The target is a helix-turn-helix domain-containing protein from Streptococcus.

Target sequence: MESQNNALYDYSEALTNFRENMKVKRVEKKLSQRKLASIVGTSLSTIKNYENGSTFPTGDAMVLIASALDMTLDEMVGNNKKIEDRLLAGYILEKAETNPYYSNAINNVNLMTRLYKIVRFELEKETLSSEDLNLILGGELAISDNEKRNIIKIKLDNDFNNKVNELKETISKNLDEYDPIFGYYYREEIKRYSLKELLTDQ

Starting minibinder: PSNDEKFKMLLQEAAVLFFKIIDKQMEQFENGTYKPEEIEKKFENIEELIDFAEDQQAKGEPPSEETVKELQKLVEKLK

A model of the two together, with the target as the first chain:
């Protein structure tokens, strides 16, 4: 668990990505291995060994190659989305640990979805009598008890989904005014707290 | 009403109370009076209730009279 959260220390993946991106970008720019070697100031055999994985480039070689290919090191070493996701988690954790303002903003959606799951689980247990169902619905309906339970579930799902979406929008807007960097990362983090995804995972 | 019905009703009340806590948080946020320390206590109370209810549901047994009384105390903390 902890090793996956520290993926920035897994340099073998980064070096694999560098090797693959180096080759892809070099070919895209219509550069031979020999021409790239000339631009970087190294031997043809060195470039061949980097691309086939028999030798790993040093940090200065990586900088020179990235520069020659008009790429950043972040682009060369990996999926920028994966790196951004790891930095996002670290940024959120650091802010949450040092400021209750941020931790409360993160926790509210989590607590709402946990409470919704508890309430929905109890409603699914089919222990409500016809009289209780009619009371909840506000009157007698000429439909089956299963149809009544479905109507109640749909109302519950809609009410919680509407409240969750209202909360996401309001907090995101206010966090953007308070700390736009955290507001962006908050929006990415709360995507995993959708009611549909939580219900399908169960 | 049975203990099972009381348990459900208390959970629905807790959901309503939590929505009110969230509405107050948003109101305080928008008018510049938001105090995270004040809201933190309310979040602690609702998390305690959620933990309790999750534990009861994991047992797979109907709630006892004692379970209903404890849930009622936890709901009162949200008011």
């Amino acid at each position: 668990m902890e090793s996956q959260n520290n993926a920035l220390y897994d340099y073998s993946e980064a070096l694999t990505n560098f090797r693959e991106n180096m080759k892809v970008k070099r070919v895209e720019k219509k550069l031979s291995q020999r021409k790239l070697a000339s631009i970087v100031g190294t031997s043809l055999s060195t470039i061949k060994n980097y691309e086939n994985g028999s030798t790993f480039p040093t940090g200065d070689a990586m900088v020179l190659i990235a520069s020659a290919l008009d790429m950043t090191l972040d682009e060369m070493v990996g999926n920028n989305k994966k790196i951004e996701d790891r930095l996002l988690a670290g940024y959120i954790l650091e802010k949450a640990e040092t400021n209750p303002y941020y931790s409360n903003a993160i926790n509210n959606v989590n607590l709402m979805t946990r409470l919704y799951k508890i309430v929905r689980f109890e409603l699914e247990k089919e222990t409500l009598s016809s009289e209780d169902l009619n009371l909840i619905l506000g009157g007698e309906l000429a439909i089956s008890d299963n149809e009544k339970r479905n109507i109640i579930k749909i109302k519950l799902d809609n009410d919680f989904n509407n409240k969750v979406n209202e909360l996401k929008e309001t907090i995101s807007k206010n966090l953007d005014e308070y700390d736009p960097i955290f507001g962006y990362y908050y929006r990415e983090e709360i995507k995993r707290y959708s009611l549909k995804e939580l219900l399908t995972d169960q | 009403p049975s203990n099972d019905e009381k348990f459900k009703m208390l959970l629905q009340e807790a959901a309503v109370l939590f929505f009110k806590i969230i509405d107050k948080q948003m109101e305080q946020f928008e008018n510049g009076t938001y105090k995270p320390e004040e809201i933190e206590k309310k979040f602690e109370n609702i998390e305690e209730l959620i933990d309790f209810a999750e534990d009861q549901q994991a047992k797979g047994e109907p709630p006892s009279e004692e379970t209903v009384k404890e849930l009622q105390k936890l709901v009162e903390k949200l008011k």

All structures and outcomes here are computed, not measured, with each effect judged by comparing predicted interfaces.

## Design 1: A15Y

Should A15Y be made in the binder's first helix, recognition of the target is predicted to improve. Ala15 touches only the target's Leu115, whereas tyrosine also reaches Tyr116, Val119 and Leu156. Elsewhere, the binder's Lys8 gains a salt bridge to the target's Glu122. In this starting context, the ring may help by covering nonpolar surface beyond the reach of a methyl group. This design becomes the running best.

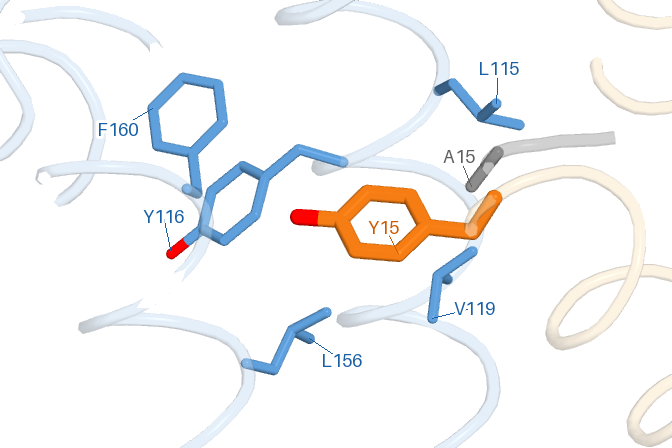
A15Y, with the old side chain in gray, the new one in orange, and target residues Leu115, Tyr116, Val119, Leu156 and Phe160 in blue. Dashes in these pictures mark polar contacts in a single prediction; the description keeps to bonds found in a majority of the models.

## Design 2: K8F

With K8F, also in the first helix, predicted binding goes up. Lys8 lies against the target's Glu122 and Leu128, forming a salt bridge to the former and a hydrogen bond to Thr127. Phenylalanine gives up both polar bonds but keeps those two neighbours and adds Val119, Leu123, Ile136 and Ile152. Burying a ring among these aliphatic side chains probably outweighs the lost bonds. K8F joins A15Y in the running best.

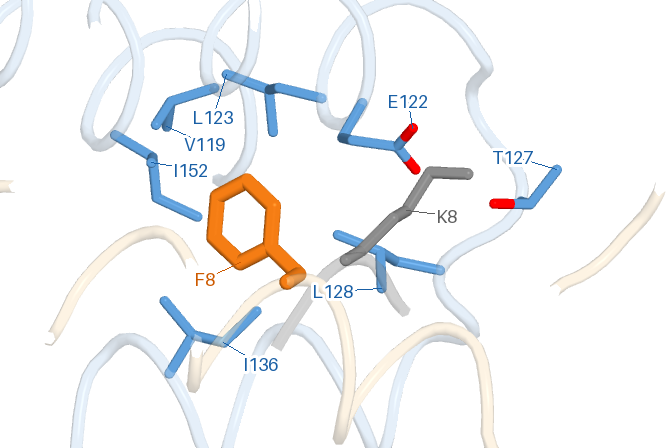
K8F among target residues Val119, Glu122, Leu123, Thr127, Leu128, Ile136 and Ile152.

## Design 3: E5A

For the E5A variant, the computed strength of binding grows. Glu5, near the start of the binder's first helix, presses its negative charge against the target's Asp132. Alanine keeps the contact without the charge, so relief of repulsion is the likely explanation. The binder's Pro1 also settles against the target's Leu135. E5A is carried forward with the earlier substitutions.

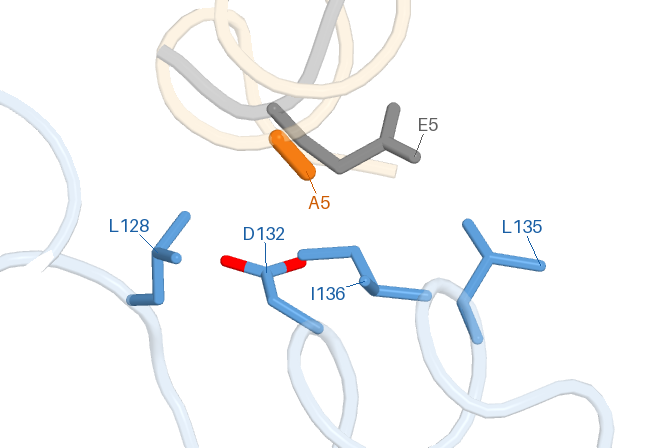
E5A beside target residues Leu128, Asp132, Leu135 and Ile136.

## Design 4: F43I

If F43I is made in the second helix, recognition is expected to continue unaltered. Phe43 rests on the target's Asn104, Asn108 and Leu111, while the shorter isoleucine only grazes Asn107, Asn108 and Leu111. This largely polar patch may offer an aromatic ring little reward, or a new contact between the binder's Gln25 and the target's Asn104 may compensate. The running best keeps Phe43.

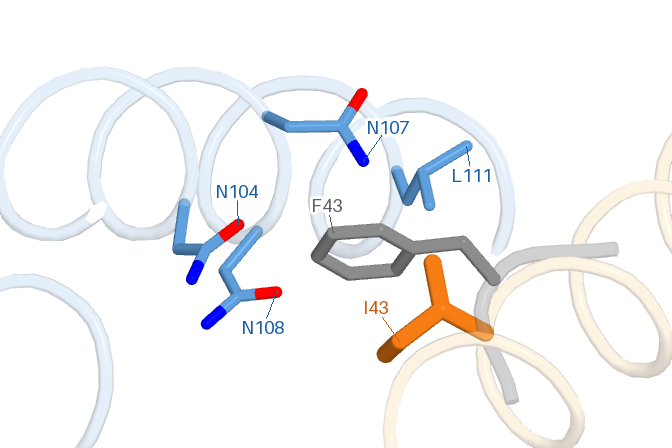
F43I with target residues Asn104, Asn107, Asn108 and Leu111.

## Design 5: F29H

Modelled binding stays put with F29H. At the far end of the binder's first helix, Phe29 lies against the target's Tyr101 and Asn174, and histidine meets the same partners. Both carry polar groups, which may explain why a smaller, more polar ring serves equally well. The substitution is not kept.

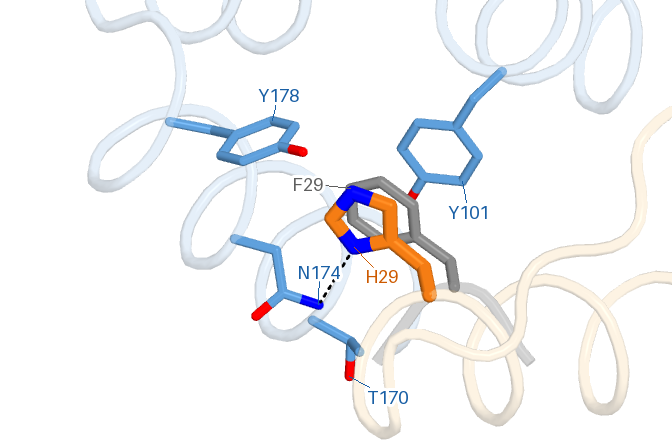
F29H near target residues Tyr101, Thr170, Asn174 and Tyr178.

## Design 6: Y15A

For the Y15A variant, which restores the starting residue, the predicted strength of binding persists. Tyr15 contacts the target's Leu115, Tyr116 and Leu156 and hydrogen bonds to the Leu156 backbone. Alanine loses all of this and touches Phe160 instead.

The contacts do not explain why removing a once helpful ring costs so little. Possibly the binder depends on it less now that Phe8 and Ala5 are present, since the value of a substitution can change with the sequence around it. Tyr15 stays in the running best.

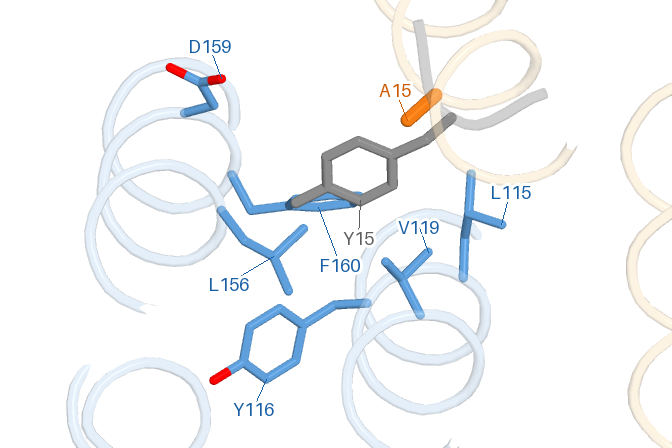
Y15A with target residues Leu115, Tyr116, Val119, Leu156, Asp159 and Phe160.

## Design 7: Y34F

Should Y34F be made, predicted recognition remains much the same. Tyr34, in the loop between the binder's first and second helices, leans on the target's Tyr101 and hydrogen bonds to Asn104. Phenylalanine lacks the hydroxyl for that bond, but its ring meets Pro100, Tyr101 and Asn104. The hydroxyl therefore seems dispensable. The running best is unchanged.

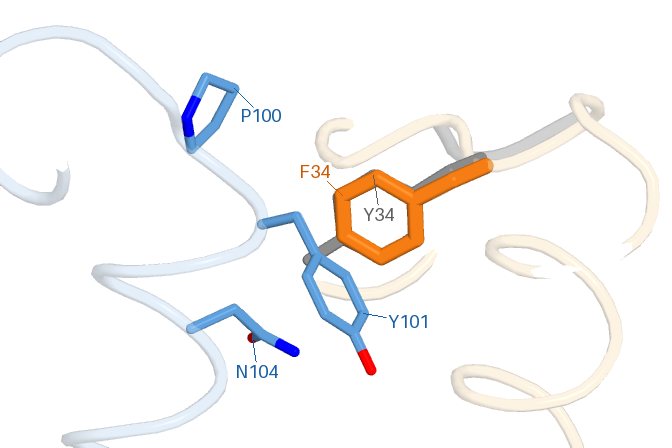
Y34F beside target residues Pro100, Tyr101 and Asn104.

## Design 8: D23Y

With D23Y, in the first helix, computed binding holds level. Asp23 forms a salt bridge with the target's Lys163 but also sits near the negatively charged Glu166. Tyrosine finds no lasting partner on the target. An attraction and a repulsion disappear together, and they may roughly cancel. The substitution is not carried forward.

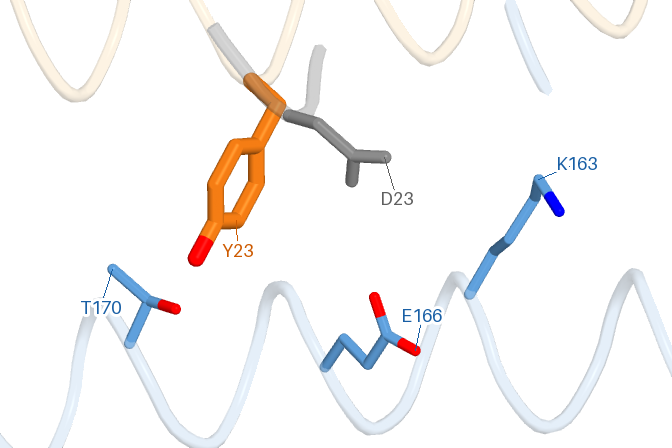
D23Y with target residues Lys163, Glu166 and Thr170.

## Design 9: L49F

The L49F variant is predicted to bind about as strongly as the running best. Leu49, in the binder's second helix, only brushes the target's Leu115, and phenylalanine makes fuller contact with it. The binder's Tyr15, Phe18 and Ile50 already surround that leucine, perhaps leaving little surface to bury. Leu49 is retained.

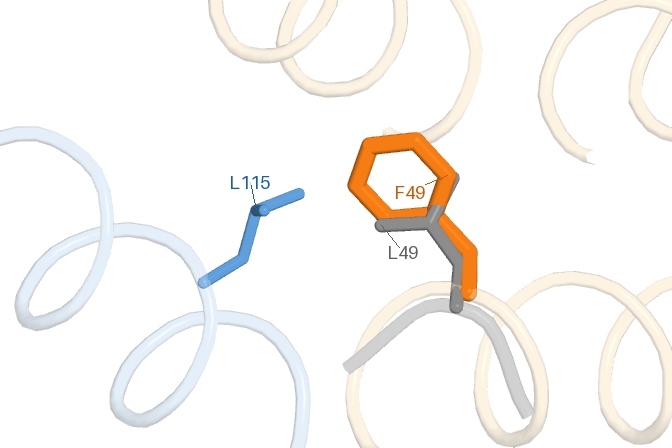
L49F next to the target's Leu115.

## Design 10: D23T

If D23T is made, recognition is expected to stay as it is. Threonine, like tyrosine at this position, makes no persistent contact, so the binder again sheds both the salt bridge to the target's Lys163 and the repulsion from Glu166. That a small and a large neutral residue behave alike supports the inference that Asp23 offers little net benefit. The running best stands.

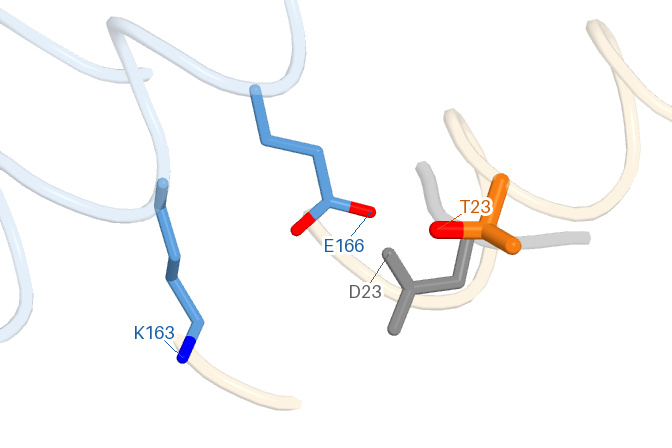
D23T with target residues Lys163 and Glu166.

## Design 11: F7K

Predicted binding neither rises nor falls with F7K. Phe7, early in the binder's first helix, rests against the target's Glu122. Lysine keeps that contact and adds a salt bridge, but it also brings its positive charge close to the target's Lys125. Repulsion there, along with competition from water, may offset the new ion pair. Phe7 remains in place.

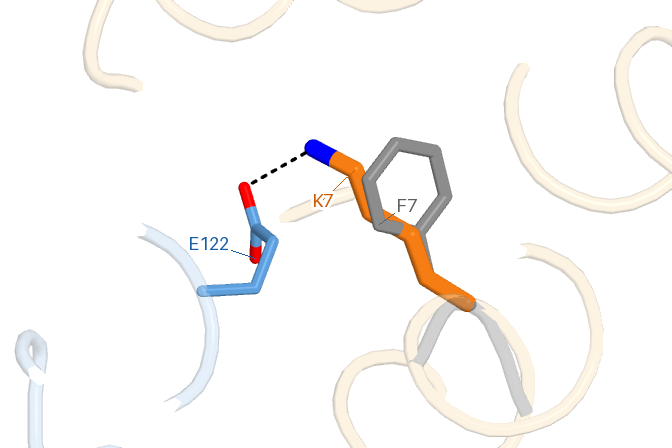
F7K beside the target's Glu122.

## Design 12: Q25F

For the Q25F variant, modelled affinity holds steady. Gln25, in the binder's first helix, hydrogen bonds to the target's Asn108. Phenylalanine cannot do so and lies against Asn104 and Ile171 instead, while the binder's Ile22 loses touch with the target's Asn108. The exchange of a polar bond for new packing appears to be an even one, and it is not adopted.

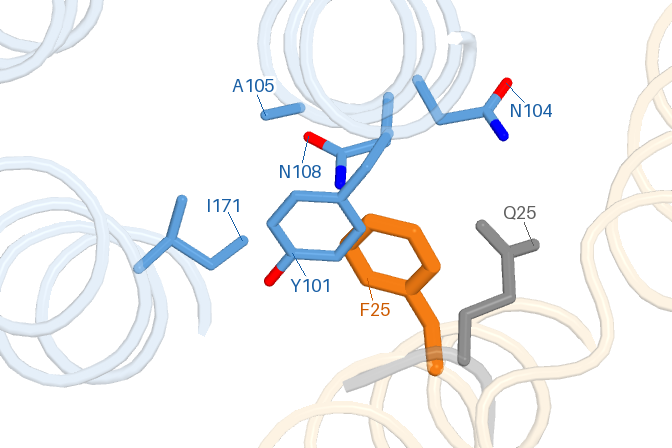
Q25F among target residues Tyr101, Asn104, Ala105, Asn108 and Ile171.

## Design 13: E54D

Should E54D be made in the second helix, computed recognition continues at the same level. Aspartate is one methylene shorter than glutamate, yet it preserves both the salt bridge to the target's Arg114 and the contact with Ile118. The binder's Glu47 loses its own bridge to that arginine, which suggests some redundancy among the acidic residues around it. The running best keeps Glu54.

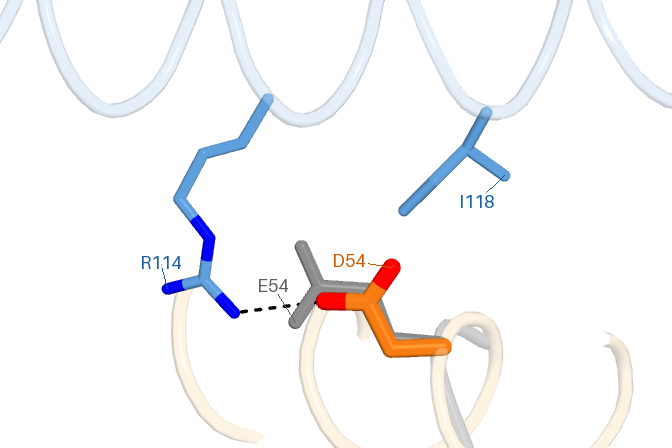
E54D with target residues Arg114 and Ile118.

## Design 14: F7N

With F7N, binding is predicted to stay put. Asparagine replaces the ring's contact against the target's Glu122 with a hydrogen bond to the same residue. Aromatic, positive and neutral polar side chains thus fare alike at binder position 7, which appears permissive even though it adjoins the closely surrounded Phe8. The substitution is left out.

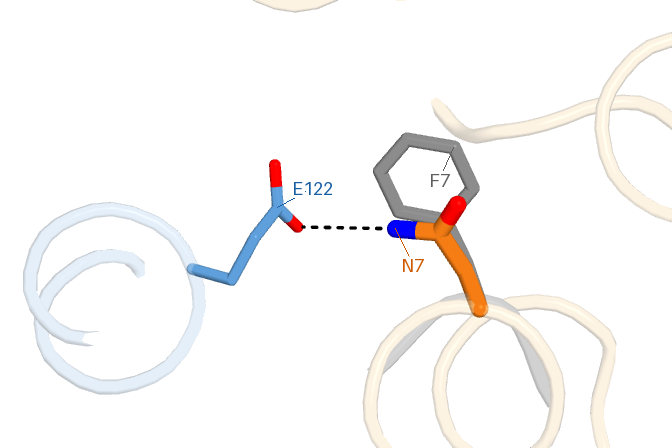
F7N beside the target's Glu122.

## Design 15: Y15F

For the Y15F variant, the expected strength of binding is maintained. Phenylalanine keeps the contacts with the target's Leu115, Tyr116 and Leu156 and adds Phe160, but it cannot hydrogen bond to the Leu156 backbone. That bond seems to contribute little, in keeping with the tolerance of alanine in the same background. The running best retains tyrosine.

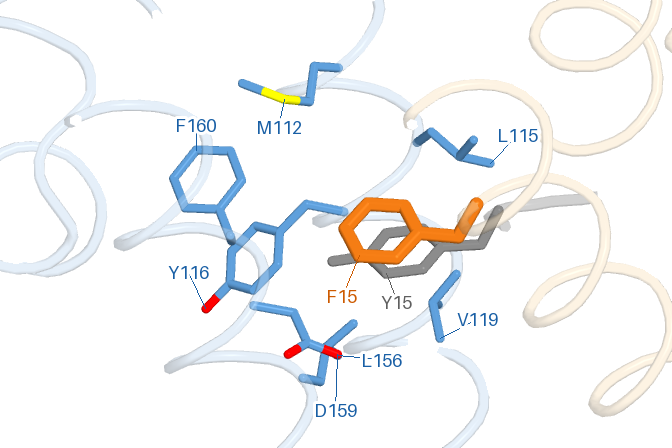
Y15F among target residues including Leu115, Tyr116, Leu156 and Phe160.

## Design 16: F29A

If F29A is made, modelled recognition is essentially unaltered. Alanine still touches the target's Tyr101 but no longer reaches Asn174. Nearby, the binder's Tyr34 and Phe43 lose contact with the target's Tyr101 and Asn104, respectively. Taken with F29H, this suggests that position 29 needs no ring and that this end of the interface bears little load. The running best is unchanged.

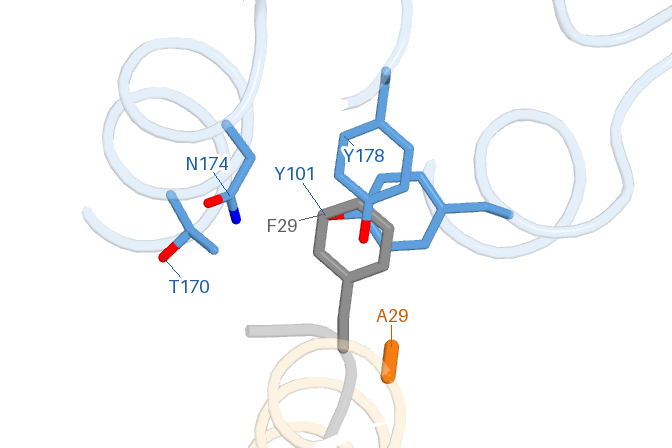
F29A near target residues Tyr101, Thr170, Asn174 and Tyr178.

## Design 17: F18T

Computed binding stays level with F18T. Phe18, midway along the binder's first helix, spans the target's Leu111, Met112 and Leu115, and threonine reaches only Leu115. Losing so much hydrophobic contact would ordinarily carry a cost. Contacts elsewhere are both gained and lost, and they do not clearly explain the tolerance. Phe18 is kept.

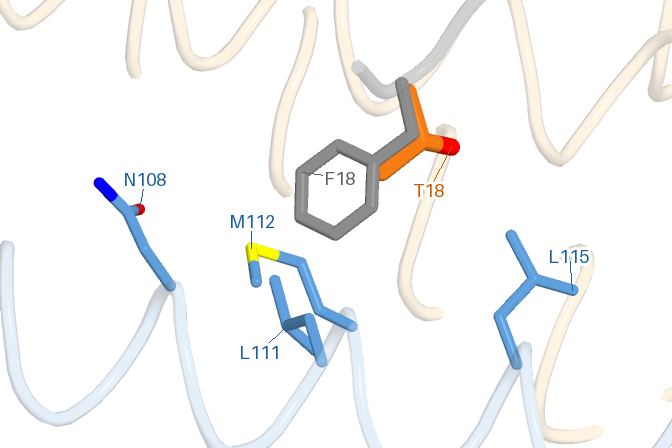
F18T with target residues Asn108, Leu111, Met112 and Leu115.

## The best design and what the target favors

The best design overall is design 3, which carries A15Y, K8F and E5A and is predicted to bind far better than the starting minibinder.

Final sequence: PSNDAKFFMLLQEAYVLFFKIIDKQMEQFENGTYKPEEIEKKFENIEELIDFAEDQQAKGEPPSEETVKELQKLVEKLK

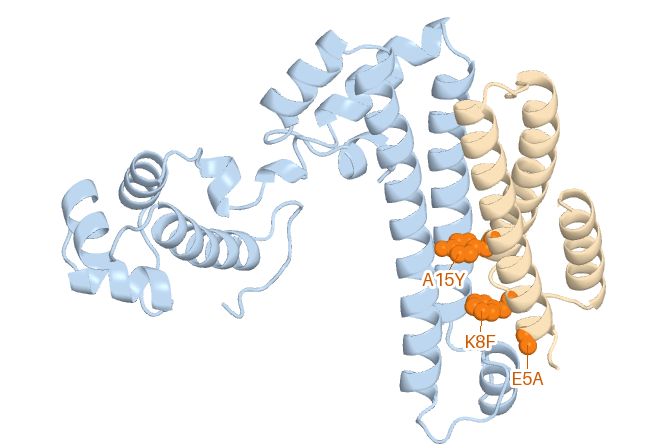
The whole final complex, with the target in pale blue, the binder in pale orange, and the side chains changed by E5A, K8F and A15Y as orange spheres.

The predictions favor a large hydrophobic side chain at binder position 8, where phenylalanine fits among the target's Val119, Leu123, Leu128, Ile136 and Ile152. At position 5, beside the target's Asp132, they prefer small, neutral alanine to glutamate. An aromatic ring at position 15, facing the target's Leu115, Tyr116 and Leu156, is a conditional preference: tyrosine helps the starting design, but phenylalanine and alanine do about as well once Phe8 and Ala5 are present.

Much of the remaining modelled interface is nonpolar, with the binder's Leu11, Phe19, Ile22, Met26 and Ile50 covering the target's Leu111, Met112, Leu115, Ile118 and Leu167. Acidic residues at binder positions 47, 51 and 54 pair with the target's Arg114. Apart from the conservative E54D, these positions are untested, so the case for keeping their character rests on contacts alone. Binder positions 7, 18, 23, 25, 29, 34, 43 and 49 accept the single substitutions tried without clear predicted gain or loss, though they might not accept them in combination.

What the predictions disfavor is a charge that suits its surroundings poorly: an acid at position 5 next to the target's Asp132, or a lysine at position 8, even one with a salt bridge, where a hydrophobic ring could be buried instead.